Q: What is the target, and where is the site?

A: It is the ribosomal processing cysteine protease Prp from a Clostridiales bacterium, possibly just one domain. The site is mostly helical, spanning parts of Asp31 to Val51 and Met80 to Tyr99.

Q: The target sequence is: MIRVFVQYGQDGLIREFAVKGHAGHGEAGRDIVCAAVSAVAQTAVIGLTDVVGICPKMVQKDGLLHCILPDGMSEREQAMAGTVLRTMFAGLKSIKCGYPNLLSIVEREVD

The starting 77-residue minibinder is: GKSFDEVDFKNKDDVRRYARQLLEQVEDRDGKRAKLARIILRIFLFMLELVDGKNFPRFISKAAPPTLKAAKKAINQ

Predicted starting complex, target first:
């Protein structure tokens, strides 16, 4: 199972996300779902670094992609990063709708 | 239409045209694979329009080939 985590900030923008899991062995369709999730998430990260121009905290190892937006972003950077991440998340939710047993999504608001 | 190997990944219009070509192949299809391909392609096309001219080469070199390969795999398997 692929696990997706999203943390919102007080402004309602996504501030952090994580994608964890491996393509399961033996089940048809898992490889293509993993490829789709990876493509969507990695495209979003590249959008943050190479289009928005911010430097998030990143971990990418052992089937984990973890991304935390930096402090001190300008209003323009926040708006652009928000758009990128909301688009990514809409895509991940759509994948879950088609493959509900392969994807788990958890959203967390500010405590 | 073009094959993946014929796409000029340095040309935004060529990349957009190929992505739209793939989307057209699956727009009318039923099934989970077609839906998956549409999700990948629509997100990619949205992000492609966010990229300005200065950032396009970096975005394309990093994101477009693996993304379009994933969409093609979903369409053709």
């Amino acid at each position: 199972m692929i696990r997706v985590f999203v943390q919102y900030g007080q402004d309602g923008l996504i501030r952090e996300f994580a994608v964890k899991g491996h393509a399961g062995h033996g089940e048809a369709g898992r490889d293509i779902v993993c490829a789709a999730v990876s493509a969507v998430a990695q495209t979003a990260v590249i959008g943050l670094t190479d289009v928005v121009g911010i430097c998030p905290k990143m971990v990418q190892k052992d089937g984990l992609l973890h991304c935390i937006l930096p402090d001190g972003m300008s209003e323009r950077e926040q708006a652009m990063a928000g758009t990128v991440l909301r688009t990514m998340f809409a895509g991940l939710k759509s994948i879950k709708c088609g493959y509900p047993n392969l994807l788990s999504i958890v959203e967390r608001e500010v405590d | 239409g073009k094959s993946f190997d014929e796409v000029d990944f340095k040309n935004k219009d060529d990349v957009r045209r190929y992505a739209r070509q793939l989307l057209e192949q699956v727009e009318d299809r039923d099934g989970k694979r077609a839906k998956l391909a549409r999700i990948i392609l629509r997100i990619f096309l949205f992000m492609l329009e966010l990229v300005d001219g200065k950032n396009f080469p970096r975005f394309i070199s990093k994101a477009a080939p693996p993304t379009l390969k994933a969409a093609k795999k979903a369409i053709n398997q």

What kind of evidence is there?

A: Every structure and outcome here is computed, not measured in an assay.

Q: The start has no reliable pose. Is V51A/P65R, in a binder loop and helix 3 respectively, favourable?

A: Yes, it is predicted to be favourable and becomes the current lead. Binder Ala51 grazes target Val51, while Arg65 makes no lasting contact. Removing proline may steady the helix, but neither replacement is tested alone.

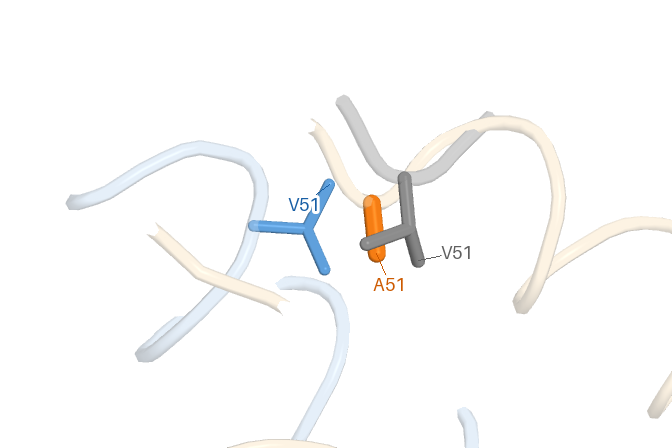
V51A beside target Val51, with the old side chain gray, the new one orange and target residues blue. Here and below, any dashes link polar atoms that lie close in one sampled model; the text follows the consensus of the predictions, so the two can differ.

Q: In binder helix 3, Asn55 hydrogen-bonds to target Asp50's backbone, while Lys62 salt-bridges Asp50 and touches Ile46. Would N55H/K62H impair recognition?

A: Yes, predicted recognition is severely impaired, with no dependable pose. Histidine, shorter than lysine and mostly uncharged, probably cannot sustain the salt bridge, though this pair cannot assign blame.

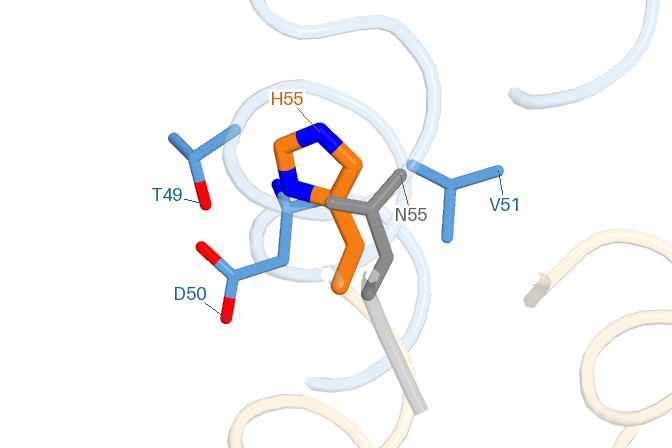
N55H near target Asp50 and Val51.

Q: Binder Ile39, in helix 2, rests on target Gly91, Ser94 and Ile95, and Arg58, in helix 3, salt-bridges Asp50. Does I39H/R58G help or harm?

A: It harms predicted binding and leaves the pose uncertain. Lost hydrophobic packing, lost charge or a glycine-loosened helix could each contribute.

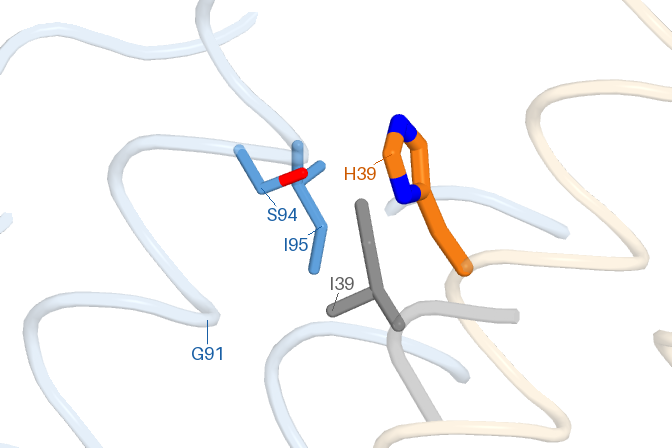
I39H near target Gly91, Ser94 and Ile95.

Q: Binder Lys32 lies against target Gly98 and Tyr99, hydrogen-bonding to Gly98's backbone, while Thr67 hydrogen-bonds to target Thr43. Does K32F/T67M gain or lose affinity?

A: It loses much predicted affinity, and no convincing pose remains. Neither new side chain can donate those hydrogen bonds, a plausible cause.

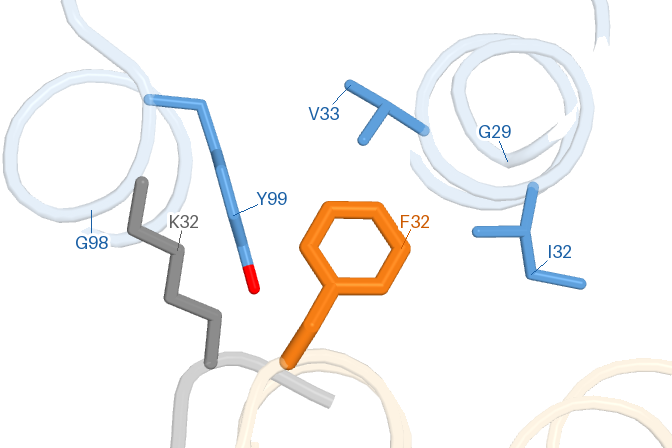
K32F near target Gly98 and Tyr99.

Q: Is N55H alone favourable, given binder Asn55's bond to target Asp50's backbone?

A: It is predicted to be neutral and is not kept. His55 leans on target Asp50 and Val51 without that bond. The earlier pair's loss therefore points to K62H, alone or in combination.

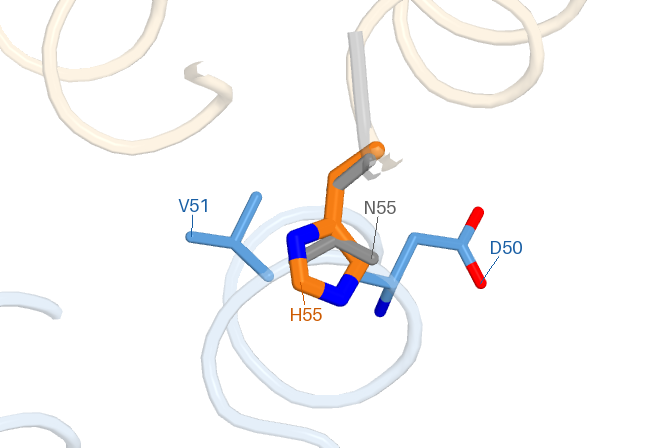
N55H beside target Asp50 and Val51.

Q: Binder Ala70, in helix 3, only brushes target Ala35 and Ala39. Would A70F impair recognition?

A: Yes, predicted recognition suffers, and the pose becomes unreliable. There is probably too little room for a ring between the helices.

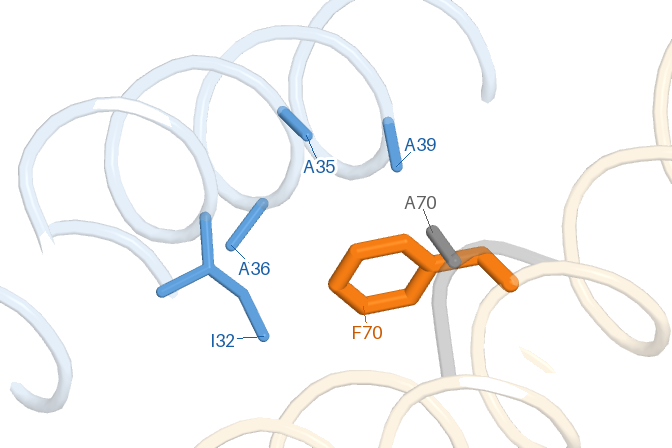
A70F near target Ala35 and Ala39.

Q: Binder Ile43, in helix 2, contacts target Val40. Does I43E help or harm?

A: It greatly helps predicted binding and becomes the current lead. Glu43 keeps Val40 and also reaches target Thr43. A longer, flexible side chain with a polar tip may fit better, though the contacts hardly explain so large a gain.

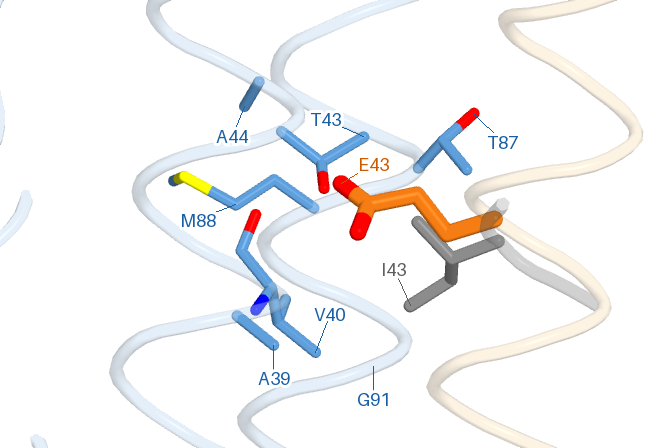
I43E among target Val40, Thr43 and Thr87.

Q: Binder Ile39 covers target Gly91, Ser94 and Ile95. Does I39T gain or lose affinity?

A: It loses predicted affinity. Thr39 keeps Gly91 and hydrogen-bonds to Ser94 but gives up Ile95, while binder Arg33 picks up target Ile32. Hydrophobic coverage seems worth more here than a hydrogen bond.

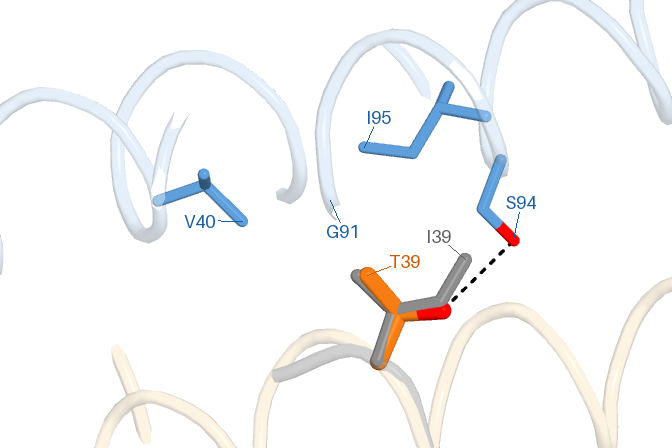
I39T beside target Gly91, Ser94 and Ile95.

Q: Binder Lys62 lies along target Ile46 and Asp50, salt-bridging the latter. Is K62R favourable?

A: No, it is predicted to be unfavourable. Arg62 retains the salt bridge and Ile46 but stops packing against Asp50. Charge alone is apparently insufficient, and lysine's slimmer tip may fit better.

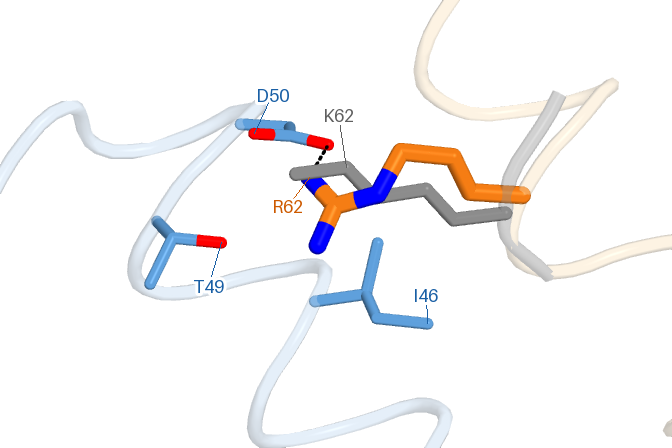
K62R beside target Ile46 and Asp50.

Q: Binder Lys35, in helix 2, touches target Ser94, while Phe56, in helix 3, has no stable contact. Would K35H/F56V impair recognition?

A: No, predicted recognition improves greatly, making this the current lead. His35 adds a hydrogen bond to Ser94's backbone, and Val56 still has no stable contact. Binder Leu50 gains target Met80, while Glu43 loses Thr43. Either the new bond or a shift in helix packing could be responsible.

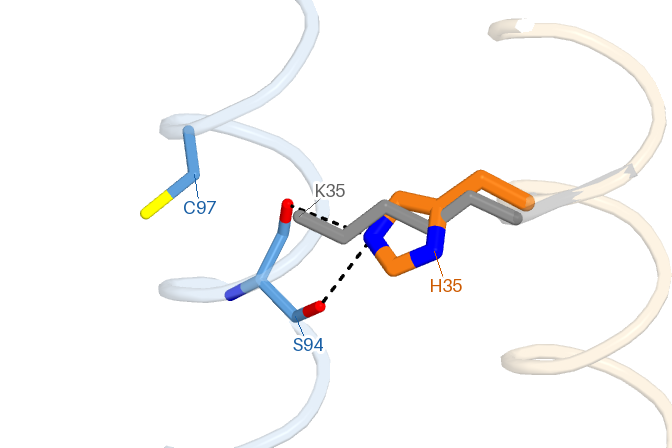
K35H near target Ser94 and Cys97.

Q: Binder Arg58 salt-bridges target Asp50. Does R58Y help or harm?

A: It harms predicted binding. Tyr58 still touches Asp50, and binder Glu43 trades target Thr87 for Thr43. The missing salt bridge is the likely cost.

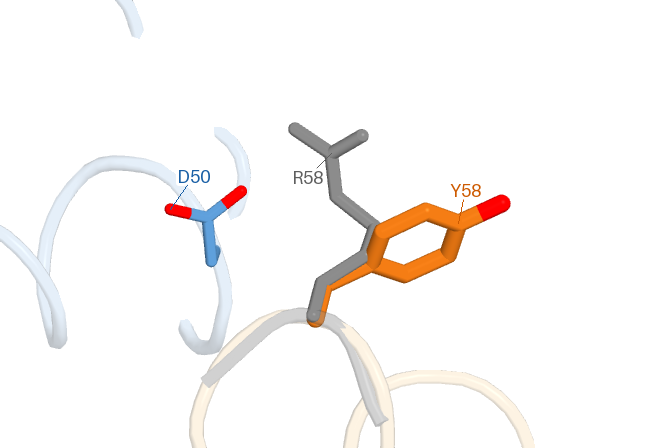
R58Y beside target Asp50.

Q: Binder Arg33, in helix 2, merely skims target Ile32 and Tyr99. Does R33S gain or lose affinity?

A: It gains predicted affinity and becomes the current lead. Ser33 skims only Tyr99. Binder Glu43 trades target Thr87 for Thr43, Met47 loses target Val51, and His35 loses its bond to Ser94's backbone. These contacts do not explain the gain, though shedding a bulky, little-used side chain may help.

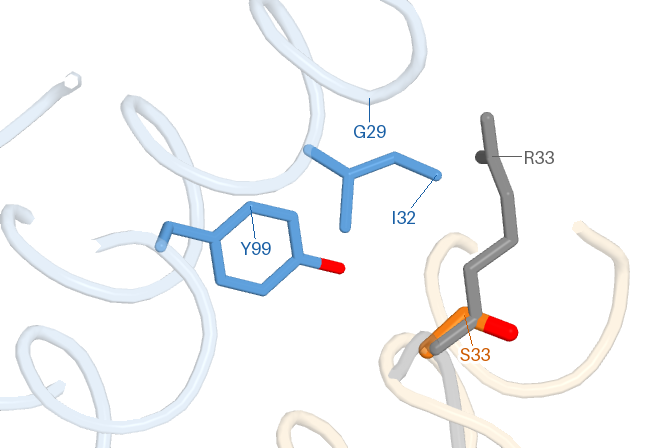
R33S near target Ile32 and Tyr99.

Q: Binder Asn55 now touches target Asp50 and Val51, hydrogen-bonding to Val51's backbone. Is N55M favourable?

A: The prediction is neutral, so Asn55 stays. Met55 keeps both neighbours without the hydrogen bond, which again looks dispensable.

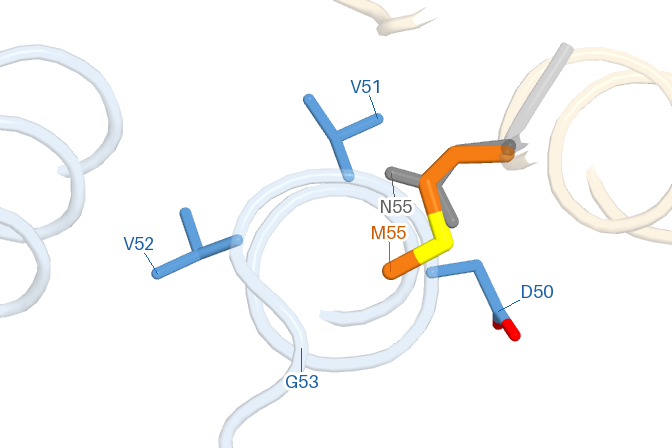
N55M beside target Asp50 and Val51.

Q: Binder Glu43 sits against target Val40 and Thr43. Would E43A impair recognition?

A: Yes, predicted recognition drops sharply. Ala43 holds no consistent contact and is presumably too short to reach across.

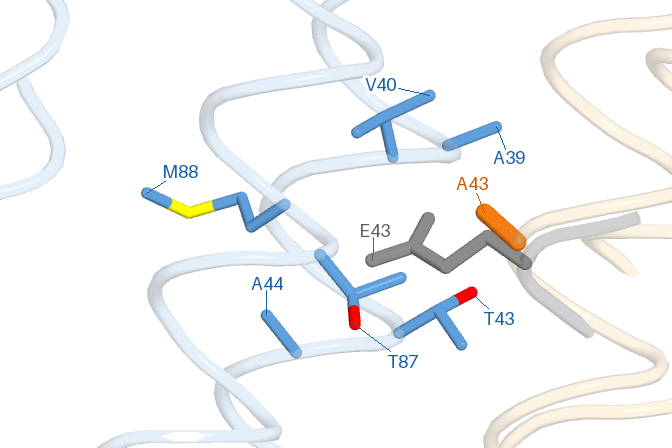
E43A near target Val40 and Thr43.

Q: Binder Ile39 meets target Gly91, Ser94 and Ile95, and Phe59, in helix 3, covers Thr43, Ile46 and Val51. Does I39T/F59T help or harm?

A: It badly harms predicted binding. Thr39 touches Gly91 and Ile95 and hydrogen-bonds to Ser94. Thr59 keeps Ile46 and bonds to Asp50 but loses Thr43 and Val51. Other contacts shift, and binder Lys32 loses its bond to target Gly98. I39T alone hurt an earlier lead, and losing the ring probably compounds that.

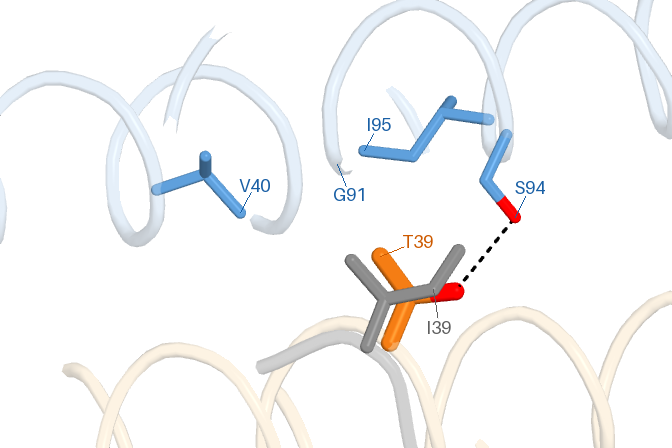
I39T near target Gly91, Ser94 and Ile95.

Q: Binder His35 hydrogen-bonds to target Ser94. Does H35S gain or lose affinity?

A: Neither: predicted affinity is conserved, and His35 stays. Ser35 makes no persistent contact, while binder Glu43 regains target Thr87. The bond seems optional, so the K35H/F56V gain may have come from removing lysine or from F56V.

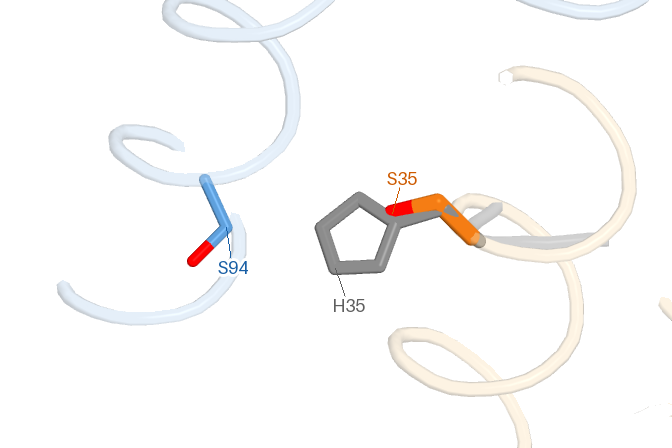
H35S near target Ser94.

Q: Which design is best overall?

A: It carries R33S/K35H/I43E/V51A/F56V/P65R, has a confidently modelled interface and is predicted to bind far better than the start: GKSFDEVDFKNKDDVRRYARQLLEQVEDRDGKSAHLARIILREFLFMLELADGKNVPRFISKAARPTLKAAKKAINQ

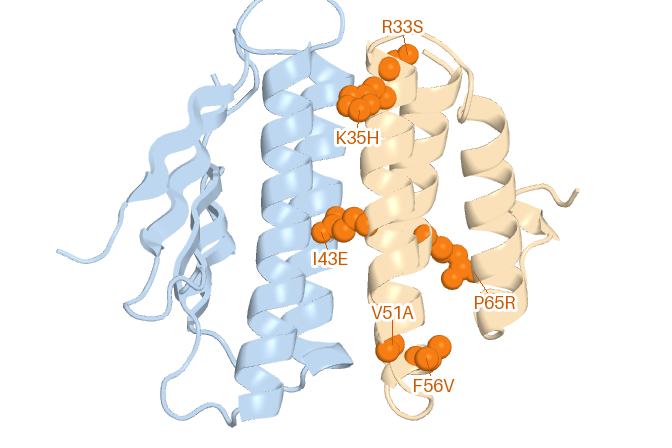
The final complex, with the target pale blue, the binder pale orange and side chains changed from the start as orange spheres.

Q: What does this target want from a binder?

A: The predictions favor two helices with close hydrophobic packing and positive charge beside target Asp50. In binder helix 2, they favor glutamate at 43 against target Val40 and Thr43, and isoleucine at 39 over Gly91, Ser94 and Ile95. Binder Leu36, Phe46, Met47 and Leu50 extend the packing but are untested. In helix 3, Arg58 and Lys62 pair with Asp50, and position 70 seems to need a small residue.

Binder Phe59 and the hydrogen-bond donors Lys32 and Thr67 look worth keeping, though they are replaced only in pairs. Serine suits 33, while 35 and 55 tolerate some variety. The predictions disfavor polar residues at 39, alanine at 43, loss of charge at 58, even arginine at 62, and bulk at 70.